Side-chain replacements in a minibinder against FabZ

The binder covered a largely nonpolar surface of loops, helices and strands on 3-hydroxyacyl-[acyl-carrier-protein] dehydratase FabZ from Gammaproteobacteria. All structures and outcomes here reflect a computer prediction of the interface, not laboratory measurements.

Target sequence: MTSDTEDGSRTIALDGIQRRLPHRYPFLLVDRVLDYAPGEWLLARKNVTANEPYFAGHFPQKPIMPGVLLIEAMAQACGLLAFVTREHEPGAELPDGAPLFYLVGVDGAKFKRPVVPGDTVEFRASLQRVVRGIWLFQADARVEGAMAAAADIRCTMRAV

Starting binder, 63 residues with four helices: GFGLLGQLADVVKEYPDPEERKEAVKKFLRKMIGDEDDVAYVTSEEYLNALLSFLYKAIKIRQ

Predicted complex (target, then binder):
């Protein structure tokens, strides 16, 4: 359920995220959508805690969120942007089954600083273009405004 | 599977031999992310072992 909040932002709580993305624990890495503009951008958030399942192995003496998981979280934000963009198209018919979101590739991945327990990460997805069903995004992850990661992300959406 | 982690989980399931599995995951990450310096970081032995450990647990949780 997309909320039309009193502060003008468009938030999506976890149940709305789960209606759009098939990911569940421990693969779901986005806690909340903070705001979005269909066809343009989406801002999402994850709170990174000491209790994340991947910290058991990465690394017991120095917990750091794995870079591959930062990329995955950014891709999930991109997927959410794609879903809300499709929902706002004229004549949108979202219903005959959730489209599948497939990562096609990642370009220009950069990891600027570690993300650690106690961090709140903000993921920004920006839609660059859609060509023959390939969705091209720029995405970044920031902690308190400082860039932790960035990448160009290519996805496709297909009906099942 | 869906997303990067779902696709990685599929690779893990396809290669039951531990050594082949690790190489397949490394190959997949290089193909998906490319051969930039950041890819070298995410394909190091220590990183791959931690990622595989997480993927095994995640696959069991979702079965």
């Amino acid at each position: 359920m997309t909320s039309d909040t009193e502060d003008g932002s468009r938030t999506i709580a976890l149940d709305g995220i789960q209606r759009r993305l098939p990911h569940r624990y421990p693969f779901l890495l986005v806690d909340r959508v903070l705001d979005y503009a269909p066809g343009e951008w989406l801002l999402a958030r994850k709170n990174v805690t000491a209790n994340e399942p991947y910290f058991a192995g990465h690394f017991p003496q120095k917990p750091i969120m794995p870079g591959v998981l930062l990329i995955e979280a950014m891709a999930q934000a991109c997927g959410l942007l794609a879903f809300v963009t499709r929902e706002h198209e004229p004549g949108a018919e979202l219903p005959d089954g959730a489209p599948l979101f497939y990562l096609v590739g990642v370009d220009g991945a950069k990891f600027k600083r570690p993300v650690v327990p106690g961090d709140t990460v903000e993921f920004r997805a920006s839609l660059q273009r859609v060509v023959r069903g390939i969705w091209l995004f720029q995405a970044d992850a920031r902690v308190e405004g400082a860039m932790a990661a960035a990448a160009d992300i290519r996805c496709t959406m297909r009906a099942v | 599977g869906f997303g990067l982690l779902g696709q990685l989980a599929d690779v893990v399931k396809e290669y039951p031999d531990p050594e082949e599995r690790k190489e397949a995951v490394k190959k997949f990450l290089r193909k998906m992310i490319g051969d930039e310096d950041d890819v070298a970081y995410v394909t190091s032995e220590e990183y791959l072992n931690a990622l595989l450990s997480f993927l095994y647990k995640a696959i069991k949780i979702r079965q």

Each trial was built on and compared with the best design so far, called the template. Replacements always refer to binder positions and were carried forward only where stated.

1. R62V replaced a helix 4 arginine that lay against target R24, P26 and F27. The modelled interaction was essentially unchanged. Valine reached only target F27, suggesting that the arginine's other contacts were dispensable in this template.

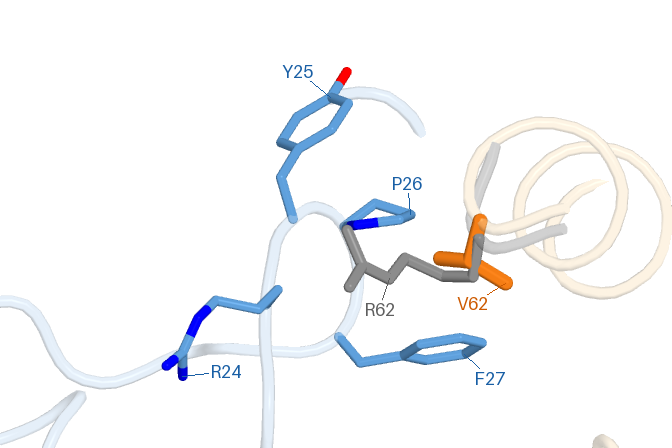
R62V beside target R24, P26 and F27, with the old side chain gray, the new one orange and target residues blue. Dashes in these pictures mark polar contacts in a single prediction; the text follows the consensus of the predictions, so the two can differ.

2. Y47L removed a helix 4 tyrosine that touched target H58, P66 and V68 and hydrogen-bonded to the V68 backbone. Predicted strength stayed about level. Leucine retained only target H58, so the ring's broader contacts apparently brought little net benefit.

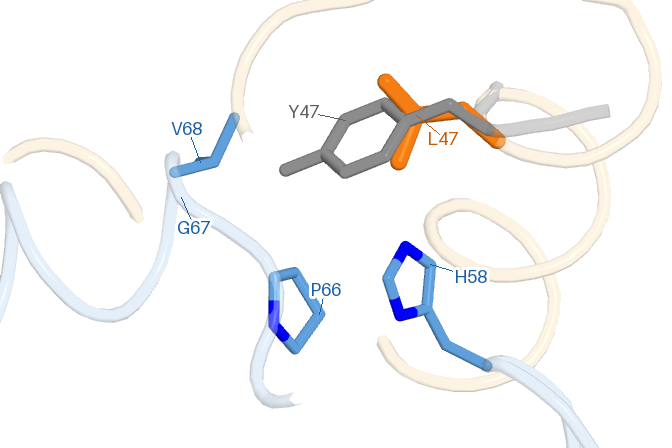
Y47L near target H58, P66 and V68.

3. Y47E put glutamate in place of the same tyrosine, beside target H58, P66 and V68. The modelled interaction became much stronger, and this variant became the template. Glutamate hydrogen-bonded to target H58, while binder V42 and L51 gained contacts with target G67 and V68, respectively. Since leucine had not helped, polarity or charge probably mattered beyond removal of the ring.

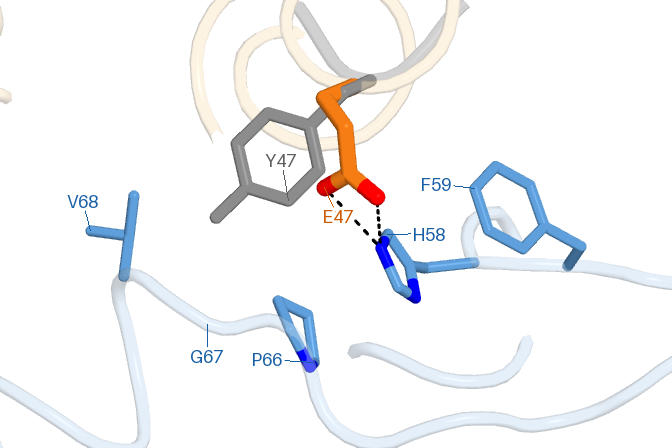
Y47E near target H58, P66 and V68.

4. Q7R, T43Q, E47Y and R62M were combined. Binder Q7 had grazed target Y102 and L103, binder T43 had no stable partner, binder E47 hydrogen-bonded to target H58, and binder R62 engaged target R24 through F27. A much weaker interaction was predicted. Tyrosine recovered its earlier contacts, arginine bonded to the target L103 backbone, and methionine touched only target F27. Reversing Y47E plausibly contributed, although its share was not isolated.

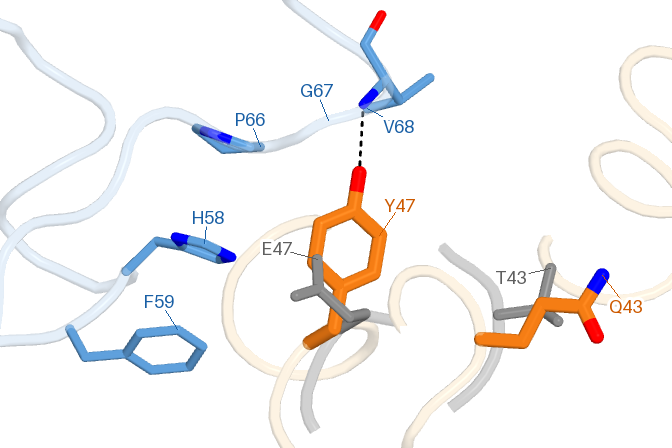
E47Y and T43Q, with target H58, P66 and V68.

5. L5Y altered a helix 1 leucine nestled among target F27, L69 and E72. The modelled interaction weakened. Tyrosine kept only target F27, perhaps because its rigid ring could not fit where the branched leucine had.

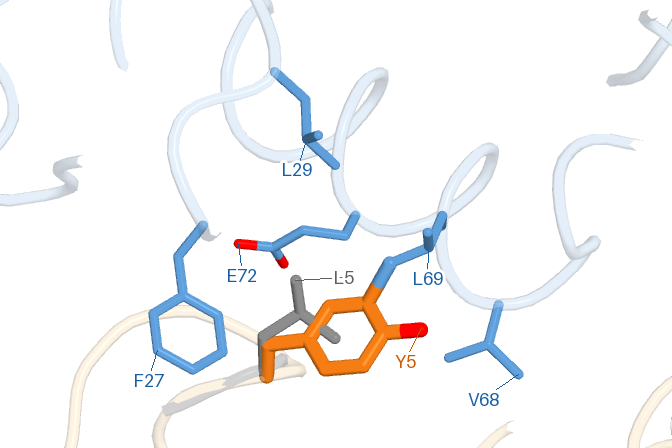
L5Y beside target F27, L69 and E72.

6. R62F replaced the arginine that contacted target R24, P26 and F27 and, in this template, hydrogen-bonded to the target Y25 backbone. Predicted strength fell sharply. Phenylalanine lay against target Y25 and P26 without that bond. Because valine had been tolerated earlier, aromatic bulk seemed a likelier cause than lost charge alone.

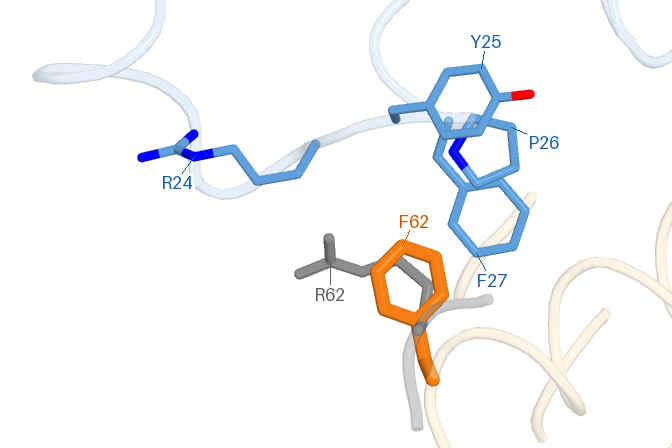
R62F beside target R24, Y25, P26 and F27.

7. F54L changed a helix 4 phenylalanine surrounded by target P26, P53, Y54 and L69. The result was a weaker modelled interaction. Leucine kept those partners but probably filled the hollow less fully; binder E47 also shifted from target H58 toward P66 and G67.

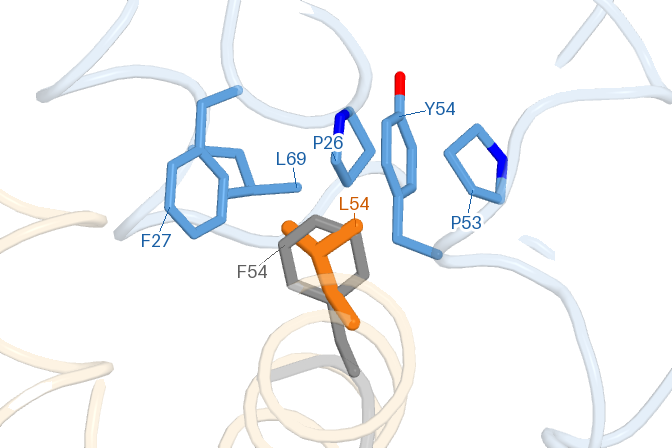
F54L among target P26, P53, Y54 and L69.

8. L55R introduced a charge in helix 4, where leucine had only brushed target F27. The computed interaction was far weaker. No reliable bound arrangement emerged, so contacts could not explain the loss; a long, charged side chain may have disturbed the nonpolar packing nearby.

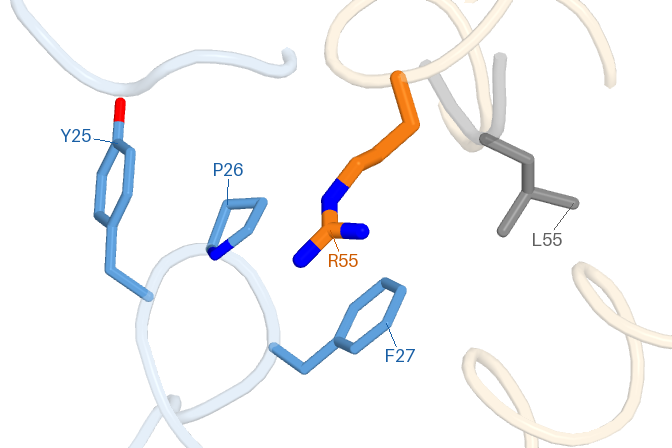
L55R, superimposed on the template's pose, near target Y25, P26 and F27.

9. D38A shortened a helix 3 aspartate that touched target A109 and hydrogen-bonded to its backbone. The modelled interaction grew stronger, and the replacement joined Y47E in the template. Alanine contacted target A109 and F111, suggesting that a small nonpolar group suited this spot. Binder E47 traded its bond with target H58 for one with the target G67 backbone, so the histidine bond appeared nonessential.

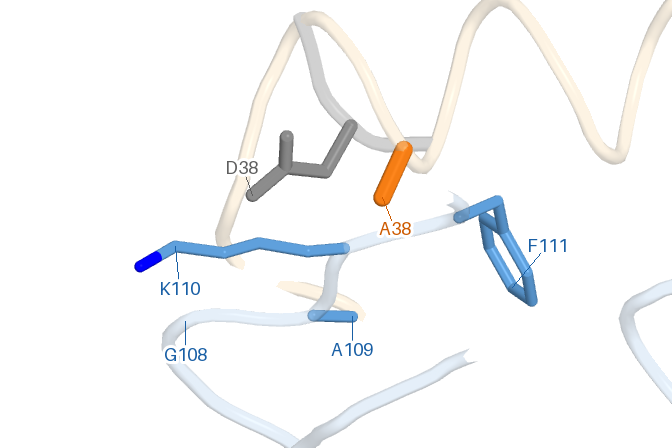
D38A beside target A109 and F111.

10. G1S added a side chain at the binder's amino terminus, which had no lasting target contact. Little changed in predicted strength. Serine merely skimmed target Y102, probably too lightly to matter.

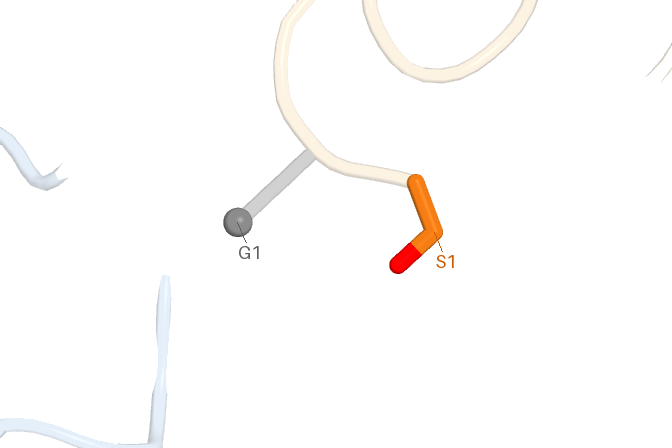
G1S, with the old binder superimposed on the new pose.

11. V42L enlarged a helix 3 valine resting on target G67, V68 and F111. The modelled interaction held steady. Leucine met the same partners, suggesting room for either aliphatic side chain.

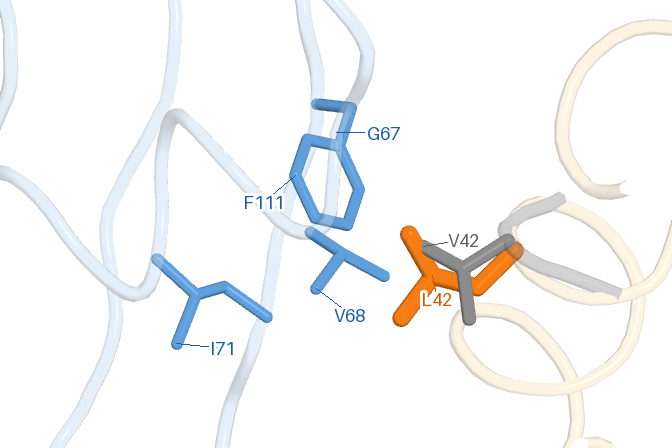
V42L beside target G67, V68 and F111.

12. Q7N, D35M, Y41I and A58V were made together. In that order, the original residues had contacted target Y102 and L103, grazed target G108 and A109, touched target F111, and rested on target P26 and F27. The predicted interaction weakened greatly. Asparagine lost the glutamine's contacts, including a hydrogen bond to the target L103 backbone, while methionine touched target G108 and the others kept their partners. Shorter reach at binder position 7 or crowding at 58 could have contributed.

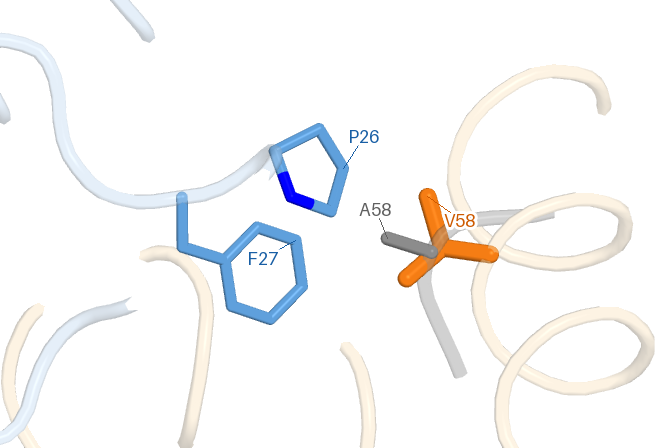
A58V against target P26 and F27.

13. A38L enlarged the alanine lying against target A109 and F111. This weakened the modelled interaction. Leucine retained both partners, but binder Q7, L29 and V42 lost contacts, as though the extra bulk had displaced other parts of the interface.

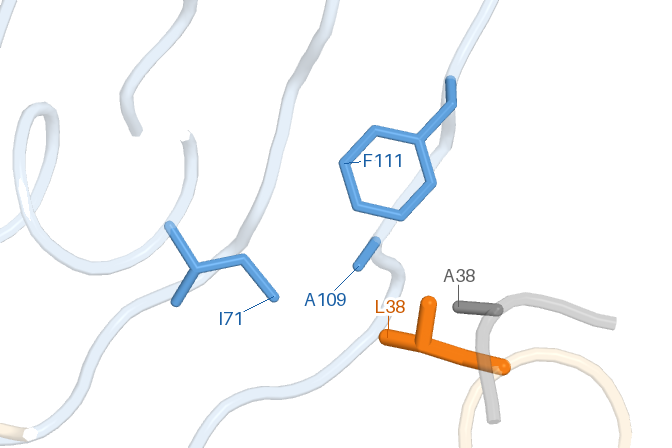
A38L near target I71, A109 and F111.

14. G1S and V42L were combined with L52I and Y56E in helix 4. Of the original residues, only binder V42 had consistently touched the target, at G67, V68 and F111. A stronger interaction was predicted, and all four entered the template. Leucine kept those partners, serine grazed target Y102, and binder I52 and E56 made no stable contact. Elsewhere, binder F2 gained a backbone hydrogen bond with target L103, and binder E47 regained its bond to target H58. G1S and V42L had each been neutral alone, pointing to an indirect effect of the other replacements or of the combination.

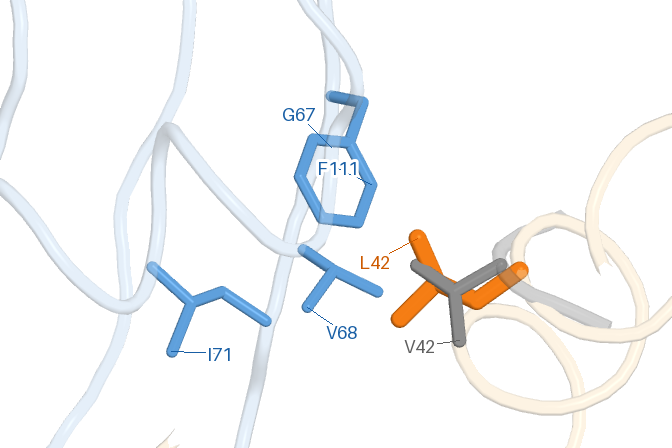
V42L near target G67, V68, I71 and F111.

15. L5E, A38K, F54Y and A58T all added polarity. Binder L5 had touched target F27, L69 and E72, binder A38 sat on target A109, and binder F54 and A58 shared target P26 and F27. Modelled strength dropped steeply. Lysine and tyrosine hydrogen-bonded to the target backbone at A109 and P26, but glutamate kept only target F27 and threonine only target P26. Binder L4 also lost target V68 and I71. Lost packing probably outweighed the new bonds, though no single replacement could be blamed.

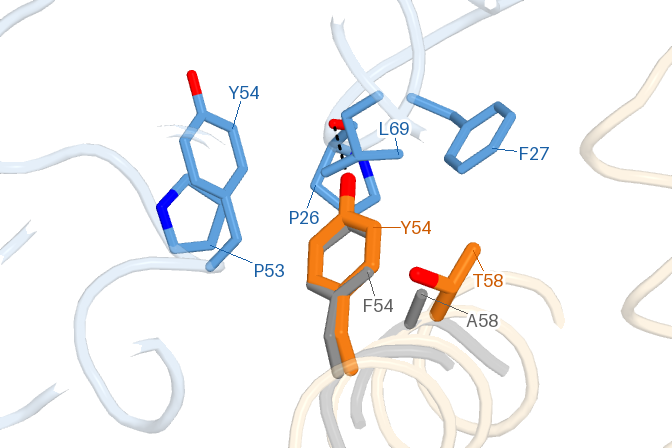
F54Y and A58T among target P26, F27, P53, Y54 and L69.

16. A9E replaced a helix 1 alanine touching target F27. The computed interaction remained comparable. Glutamate preserved that contact, presumably with its charge exposed to solvent.

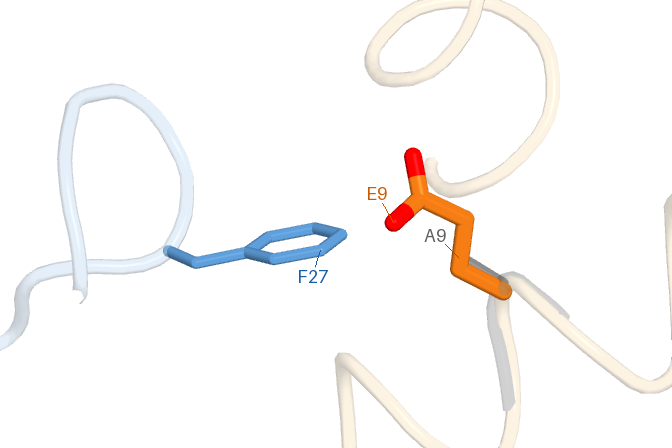
A9E beside target F27.

17. S1W, M32S, D35L and E46F were introduced together. Binder M32, in helix 2, had covered target L103, V104 and G105, and binder E46 touched target F59; binder S1 and D35 made only glancing contacts. The modelled interaction came out much weaker. The new serine kept a backbone hydrogen bond with target V106 but lost the methionine's packing. Tryptophan reached target F27, leucine touched target G108, and phenylalanine added target I64. Uncovering the strand was one plausible cause, untested on its own.

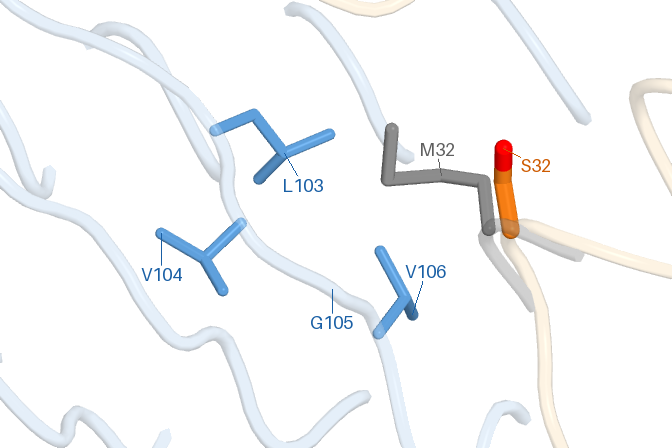
M32S along target L103, V104, G105 and V106.

18. L5R replaced the leucine seated against target F27, L69 and E72. Predicted strength declined. Arginine retained target F27 and E72 but lost L69, as tyrosine and glutamate had. Aliphatic fit therefore seemed more valuable than a charge complementary to target E72.

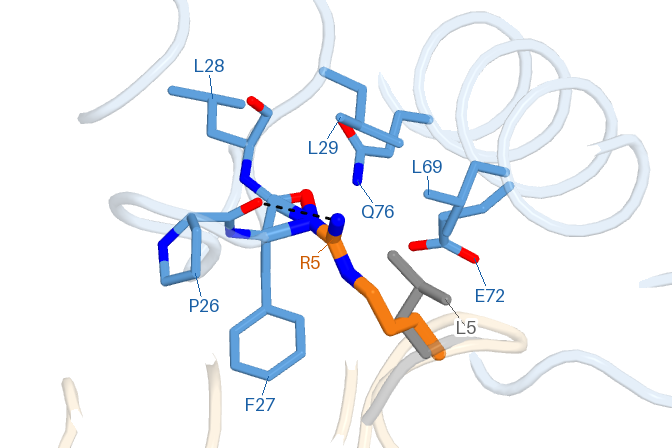
L5R near target F27, L69 and E72.

19. L55F placed a ring where leucine now rested on target F27. The modelled interaction became weaker. Phenylalanine kept that partner and no contacts were lost, leaving the decline unexplained, although both replacements here were consistent with limited room.

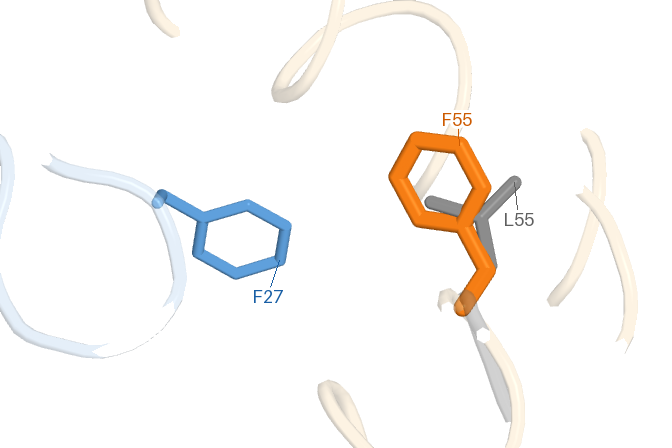
L55F beside target F27.

The best design came from trial 14 and carried G1S, D38A, V42L, Y47E, L52I and Y56E. Its interface was confidently predicted, and its modelled interaction was far stronger than that of the starting binder.

Final sequence: SFGLLGQLADVVKEYPDPEERKEAVKKFLRKMIGDEDAVAYLTSEEELNALISFLEKAIKIRQ

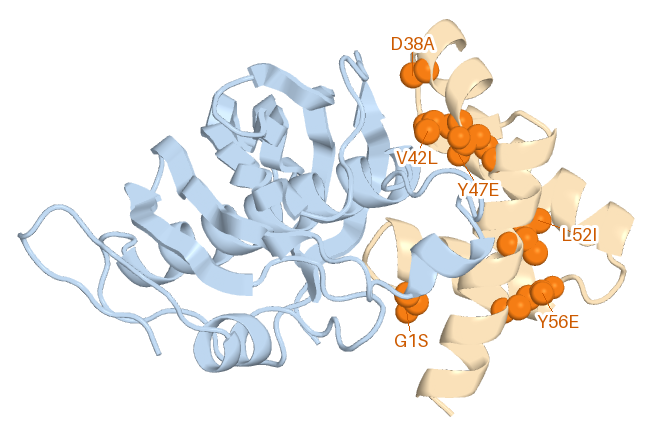
The final complex, with the target pale blue, the binder pale orange and side chains that differ from the start as orange spheres.

Overall, the predictions favored closely fitted nonpolar side chains, together with glutamate at binder position 47 near target H58 and G67. They preferred leucine at binder position 5 against target F27, L69 and E72, phenylalanine at 54 among target P26, P53, Y54 and L69, leucine at 55 beside target F27, and a small alanine at 38 beside target A109. Binder F2, Q7, M32 and G34 hydrogen-bonded to the target strand's backbone at L103 and V106, and binder L4 covered target V68 and I71, though none of these was tested alone.

The predictions tolerated serine at binder position 1, glutamate at 9, valine or leucine at 42 and, in the starting design, valine at 62. They disfavored aromatic or positively charged replacements at 5 and 55, leucine at 38 or 54, and phenylalanine at 62. Added hydrogen bonds did not ensure a stronger modelled interaction when nonpolar packing was lost.